# Fitting a minibinder to a DUF188 protein, side chain by side chain

The surface this binder covers is mostly helical, running from a hydrophobic patch past a pair of acidic residues to a stretch rich in arginine and lysine. It belongs to a DUF188 domain-containing protein from *Halonatronomonas betaini*.

Target sequence: MKILVDGDGSPVIQITEKIAKEFSYKLIIFTNYAHQIESDYAKIKKLDIESQSVDMEIINRVEAGDIVITQDYGLAALVLGKGATVLNNSGNRYTEENIDNLLAKRHLYAKMRRANKRHPTHSKRTPEEDKNFKKCLIRLLEGRD

The starting design is a 90-residue minibinder: DDRARRFVFILRLAARLMGKVIDLVRRFPDFSITAIRRYARWLLSDALDEYDDDLSDRDVIVLEQLYDVAVNIFLSILRRRRRRRRRRRQ

Predicted starting complex, target first:
Amino acid sequence: MKILVDGDGSPVIQITEKIAKEFSYKLIIFTNYAHQIESDYAKIKKLDIESQSVDMEIINRVEAGDIVITQDYGLAALVLGKGATVLNNSGNRYTEENIDNLLAKRHLYAKMRRANKRHPTHSKRTPEEDKNFKKCLIRLLEGRD
Amino acid sequence: DDRARRFVFILRLAARLMGKVIDLVRRFPDFSITAIRRYARWLLSDALDEYDDDLSDRDVIVLEQLYDVAVNIFLSILRRRRRRRRRRRQ
């Protein structure tokens, strides 16, 4: 059983590494930009941007019972089908019960954004998001004993 | 003309998205129909964001219709093939 991280642009790599090390769980971080990530604990899978995608490499390695950390609804939908637990960077779980609603909501917002002509702005990550992510990951690992 | 050029662009985009669905199934043949459909829906949503400046509202309607039909046909074929394989294994 292992933790698989979509590492490109992830704000939770250090939090995840600290927790995975504390609980002695295997941690694999997939990235096209390995030079931006330093770790003495995690396995860093550097991917060739032309021939390998983070999503497909995670799908290839994920097993039932693994934890996948990603913001990508498409990846989430697929790895849920393989029996993985999926957590986003805010500590919210993607589940069989909520994924269809989240996909529908994303589609609606894509269409509404076109009508509204608003450019998306990225909210600055808050300390509360870090706290919630840490709490939810720890809970997941504690429940697996 | 401009209309033909627009339609060719939409057709190529729908085909590109469908190609990604087909590639997924070829590389990972064990995904459920439900998982594949979810991935296909996400691909469309992602394309609407990616090509926001390139698609009119009418283009989006055409793209959705073409792609939904293609996905439904593909999944119908896939479902029939999986029933055939299941019978052979038993």

Every structure and outcome here is a computational prediction, with no laboratory measurement behind it. Each mutant is made from the running best, initially the starting design, and compared with it. Substitutions always refer to the binder.

## Helix 2 and its neighbors

What does L24Y+R38F+L44W do? It comes out far behind in the prediction. Originally, L24 rests on the target's M56 and L78, L44 meets its H107, and R38 forms salt bridges with its E96 and D100. With aromatics at all three sites, no reliable binding arrangement emerges. Added bulk and lost charge are both plausible causes.

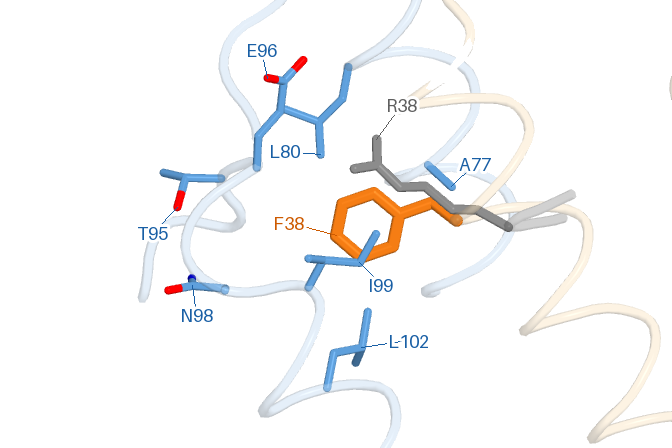
R38F near the target's A77, E96 and I99; close-ups show old side chains in gray, new ones in orange and target residues in blue. In every panel, a dashed line is a polar contact in that particular model; the text counts only contacts that most of the models share.

How does L24D+W42F+S56V fare? The prediction puts it far behind. Aspartate in helix 1 only grazes the target's M56, as might be expected of a charge on a greasy patch. F42 keeps the target's Y73 and G74 but trades D72 and L103 for R106. In the binder's loop, V56 loses a backbone hydrogen bond to the target's R114.

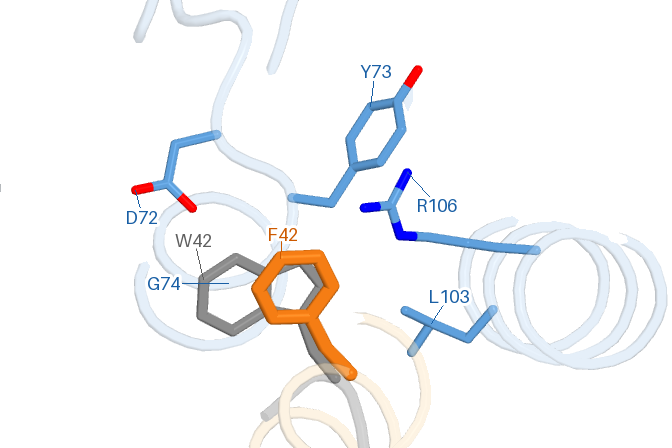
W42F with the target's Y73, G74, L103 and R106.

What about R38H+L44Y+V60E? This mutant also lands far behind. H38 hydrogen-bonds to the target's D100, but the shorter, mostly neutral histidine loses arginine's salt bridges. Y44 still meets the target's H107. E60 pairs with the target's R114 while the binder's D57 stops doing so, so one charge pair merely replaces another.

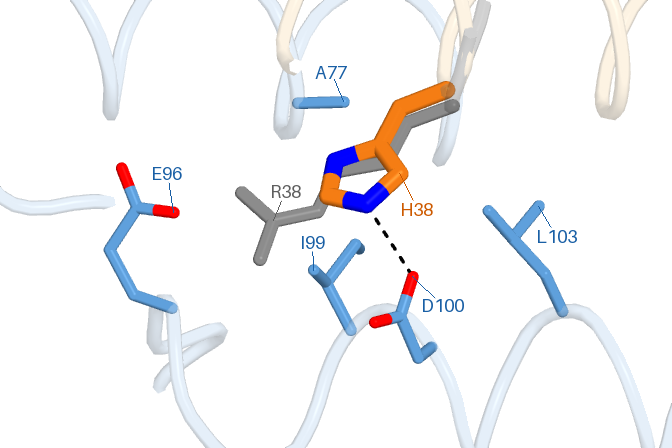
R38H beside the target's A77, E96, D100 and L103.

## The hydrophobic patch and the basic stretch

Where does F28Y+D46M+V60I land? Behind the running best. Y28, in the loop after helix 1, keeps phenylalanine's packing and adds hydrogen bonds to the target's N60 and M56 backbone. I60 still touches the target's R114. However, M46 gives up the salt bridge to the target's R106, and the binder's D57 loses its own to R114, which may outweigh the gains.

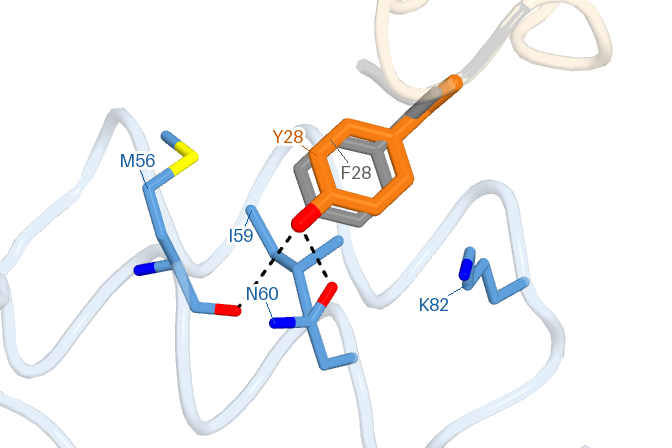
F28Y against the target's M56, I59 and N60.

What happens with R27E+F31Y+Y39P? It falls far behind, and its placement on the target is uncertain. Before, R27 touches the target's M56, F31 sits among its I59, L78 and K82, and Y39 covers its G74 and L78. Proline could disrupt helix 2, though the charge reversal and added hydroxyl may also contribute.

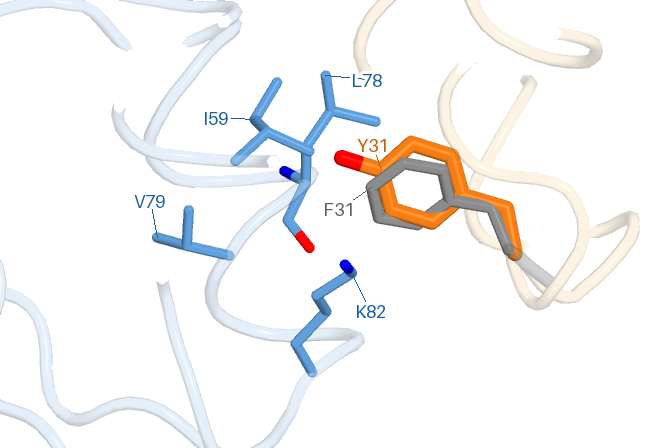
F31Y near the target's I59, L78 and K82, with the mutant laid onto the earlier design's pose.

And L24M+R38Y+D49S? The prediction leaves it far behind, with no dependable pose. Methionine keeps position 24 hydrophobic, but the other substitutions remove the charges that paired R38 with the target's E96 and D100, and D49 with its R106 and R113.

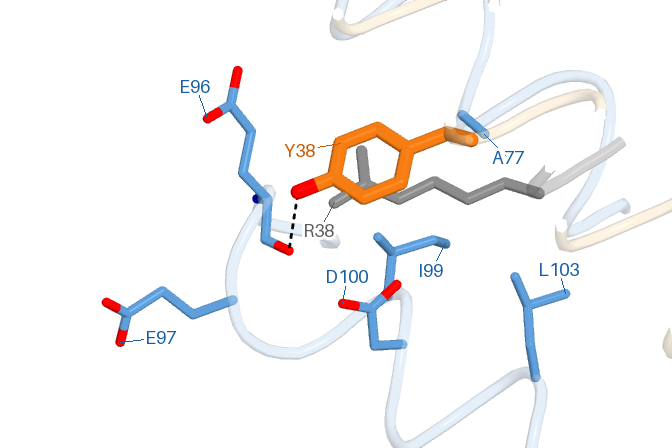
R38Y near the target's E96, I99, D100 and L103.

## Around the target's R106 and H107

How does L24T+L48A+D49E compare? It comes out far behind. E49 keeps aspartate's salt bridges, but T24 only brushes the target's M56 and L78, and A48 no longer covers its H107 and A110. The binder's L44, S45 and E64 also lose interactions with H107. Shrinking the leucines looks the likelier cause.

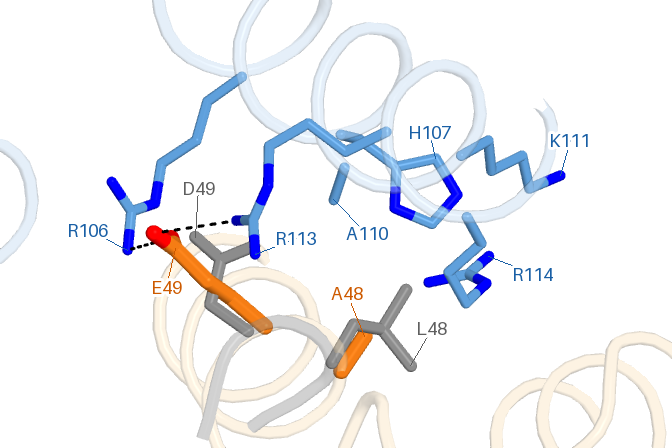
D49E and L48A facing the target's R106, H107, A110 and R113.

What comes of L44V+D49Q+E64I? This one trails by a wide margin. The shorter V44 loses the target's H107, and neutral Q49 makes a hydrogen bond to its R106 in place of salt bridges. In helix 3, I64 touches H107 but cannot reproduce glutamate's hydrogen bond there or its pairing with the target's K111.

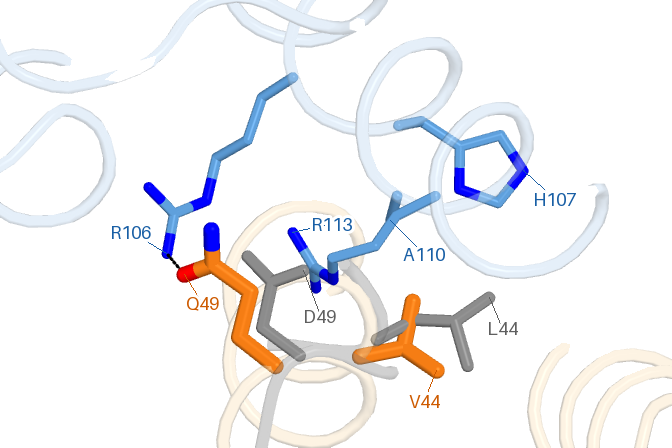
D49Q and L44V near the target's R106, H107 and R113.

Where does the prediction put D46N+L48A+L55V? Far behind. N46 reduces the salt bridge with the target's R106 to a hydrogen bond, A48 hardly reaches its H107, and V55 loses a backbone hydrogen bond to its R114. The binder's L44 and S45 also leave H107, as in the previous mutant containing L48A, suggesting that L48 helps seat helix 2.

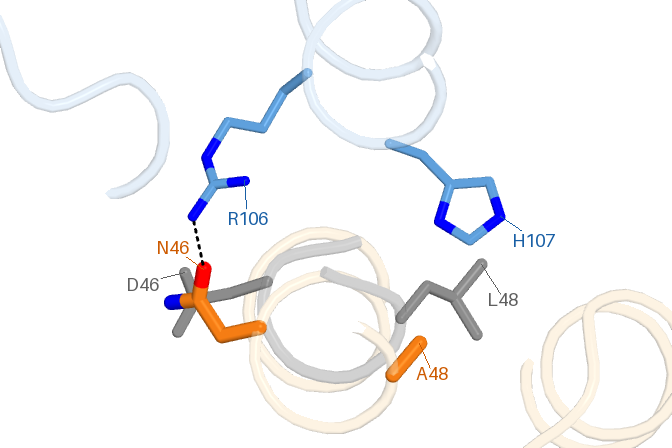
L48A and D46N by the target's R106 and H107, with the old binder laid onto the new pose.

## The acidic side chains of helices 2 and 3

What is the effect of Y39L+D52N+E64D? It comes out far behind, and the binder cannot be placed with confidence. The substitutions remove a ring from the target's G74 and L78, neutralize a partner of its R114, and shorten the acid reaching its H107 and K111. Their separate effects are unknown.

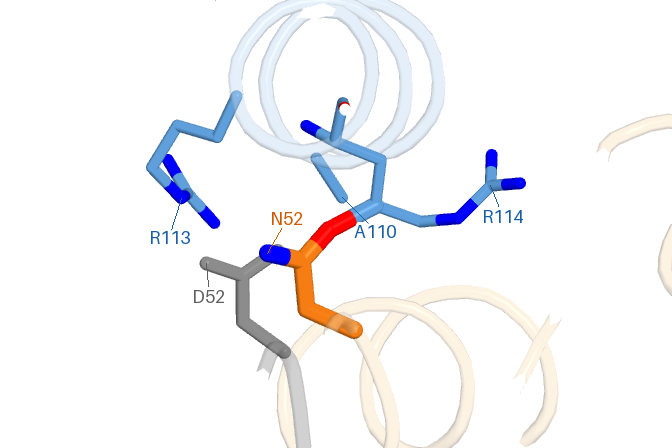
D52N near the target's A110, R113 and R114.

How about D46W+S56Y+E64I? Again the prediction places the mutant far behind. None of the new side chains holds a steady contact, whereas the old residues bonded with the target's R106, R114, H107 and K111. The binder's R41 gains a salt bridge to the target's D100, apparently too little compensation.

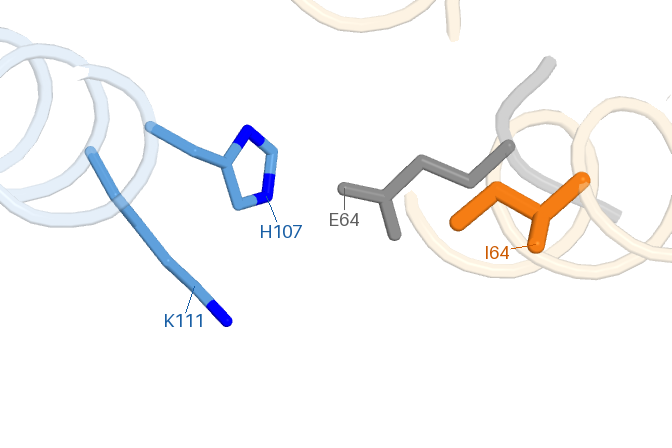
E64I beside the target's H107 and K111.

What does R41L+D49E+R85A bring? It comes out ahead, and all three substitutions enter the running best. R41 had no steady partner, but L41 settles against the target's L103 and H107, a natural setting for a hydrophobic side chain. E49 keeps the salt bridge to the target's R106, loses R113 and touches A110. Position 85 makes no steady contact either way. The new leucine packing is an appealing explanation, but no mutant isolates it.

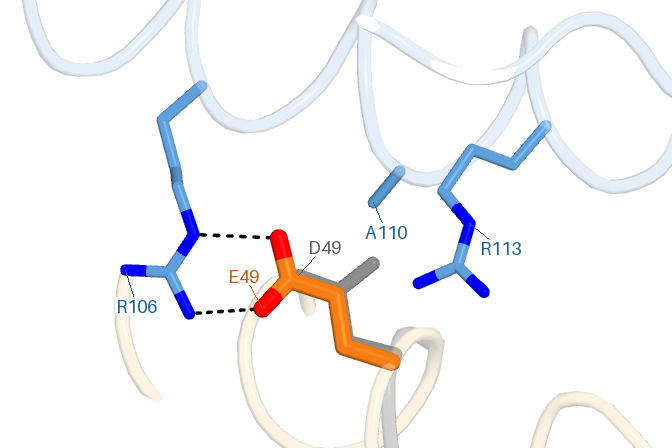
D49E with the target's R106, A110 and R113.

## The loop after helix 1

How does F28N+Y39F+E49L do? It comes out behind the new running best. N28 only skims the target's I59 and N60, where the ring had packed. F39 preserves the contact with the target's L78, while L49 keeps its A110 but cannot pair with R106. The lost ring and lost charge are both suspects.

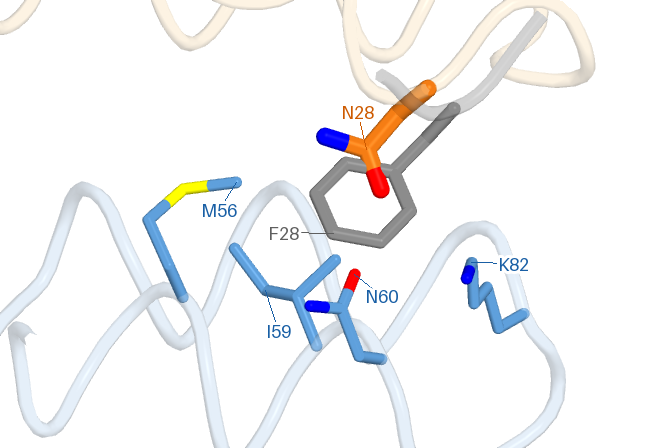
F28N near the target's M56, I59 and N60.

What follows from F31L+L41A+V60A? The prediction drops it far behind. L31 retains the target's K82 but loses I59 and L78, A41 lets go of its L103 and H107, and A60 scarcely reaches its R114. Smaller side chains probably leave too much of this surface uncovered.

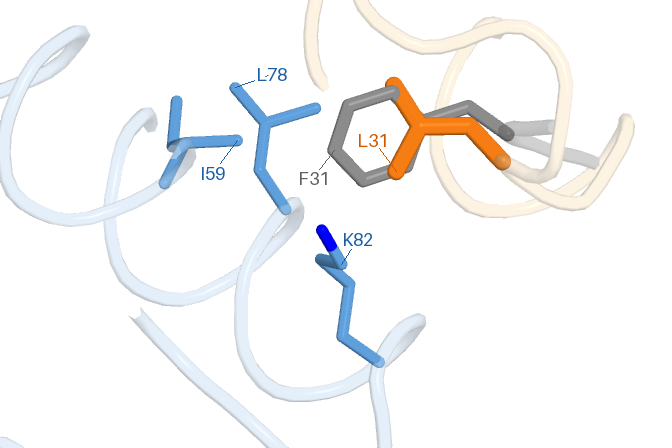
F31L with the target's I59, L78 and K82.

And F28G+D46N+E64M? It too finishes far behind. Glycine has no side chain to lay on the target's I59 and N60, although the binder's P29 now touches I59. N46 and M64 forfeit salt bridges to the target's R106 and K111, and methionine also loses the hydrogen bond to its H107.

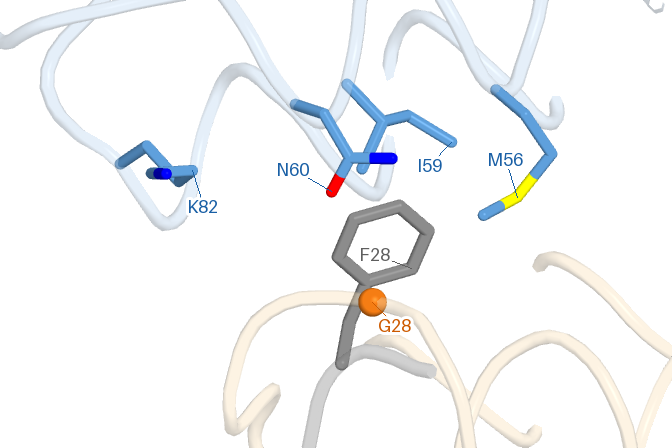
G28, from the F28G substitution, near the target's M56, I59 and N60.

## Along helix 2

What does the prediction make of L41P+W42Y+E49K? It comes out far behind, without a trustworthy pose. Proline replaces the leucine on the target's L103 and H107 and may kink the helix. Tyrosine shrinks the ring that lay on its Y73 and G74, and lysine could repel its R106, previously a salt-bridge partner.

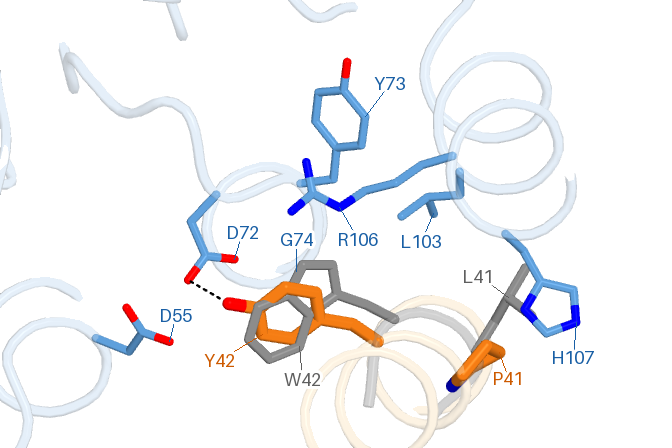
W42Y and L41P near the target's Y73, G74, L103 and H107.

How does A35L+L44V+E64A fare? It ends far behind, also with no settled position. A35 only just touched the target's A77 and L78, and leucine may crowd them. The other substitutions trim side chains that held the target's H107 and, for E64, K111.

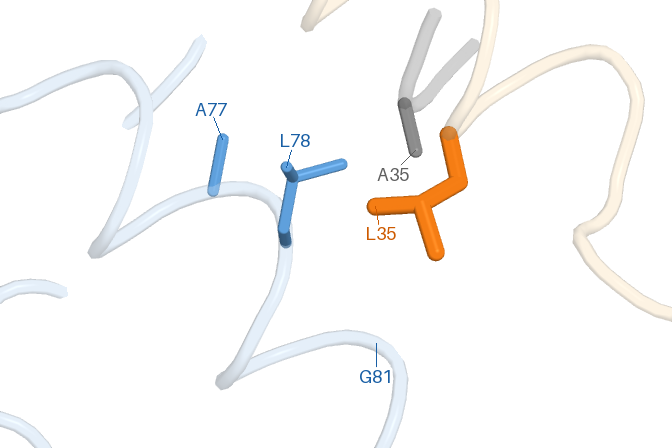
A35L facing the target's A77, L78 and G81.

Where does T34K+A35S+W42S land? Ahead in the prediction, so it becomes the running best. K34 grazes the target's E96, where threonine had no steady contact, and S35 remains a light touch on its A77 and L78. S42 keeps the target's Y73, gives up D72, G74 and L103, and gains a backbone hydrogen bond to R106. The binder's Y39, S45 and L48 add packing on the target's G74, R106 and K111, respectively. Removing tryptophan may let the helix settle more closely, though the credit cannot be divided.

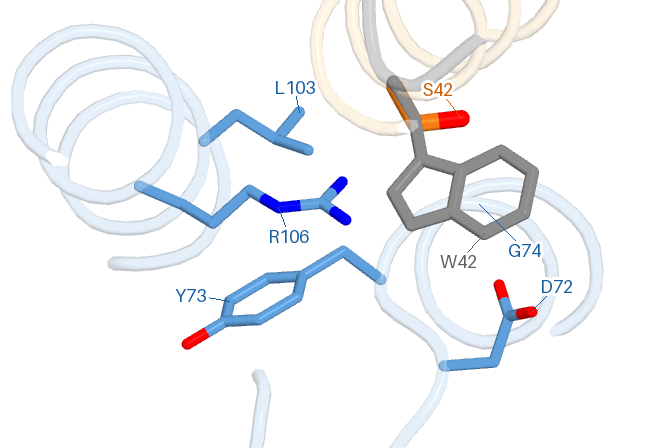
W42S with the target's Y73, G74, L103 and R106.

## The whole interface

The best design carries T34K+A35S+R41L+W42S+D49E+R85A. It comes out far ahead of the start, with a confidently predicted interface.

Final sequence: DDRARRFVFILRLAARLMGKVIDLVRRFPDFSIKSIRRYALSLLSDALEEYDDDLSDRDVIVLEQLYDVAVNIFLSILRRRRRRARRRRQ

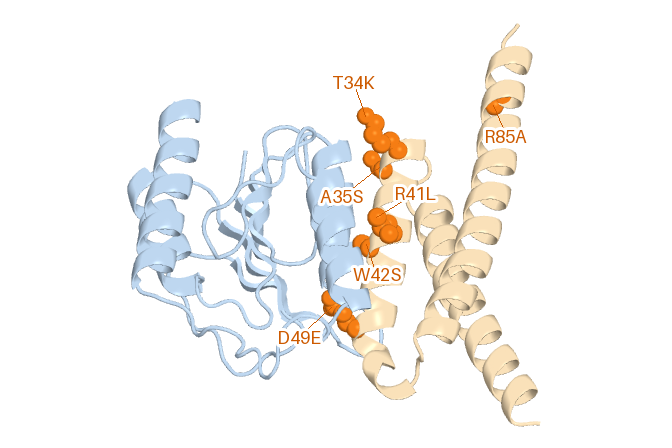
The final complex, with the target in pale blue, the binder in pale orange and side chains that differ from the start as orange spheres.

Because substitutions came in groups, the advice for each position is an inference. The predictions favor substantial hydrophobic cover on the target's M56, I59 and L78, supplied by the binder's L24, F28, F31 and Y39. Leucines at binder positions 41, 44 and 48 suit the target's H107 and its surroundings, while small residues fit at 35 and 42.

They also favor complementary charges: binder R38 against the target's E96 and D100, acids at 46 and 49 against its R106, and E64 against its H107 and K111. Avoid neutralizing those charges, shrinking the hydrophobic side chains at 24, 28, 31, 41, 44 and 48, or putting proline in helix 2.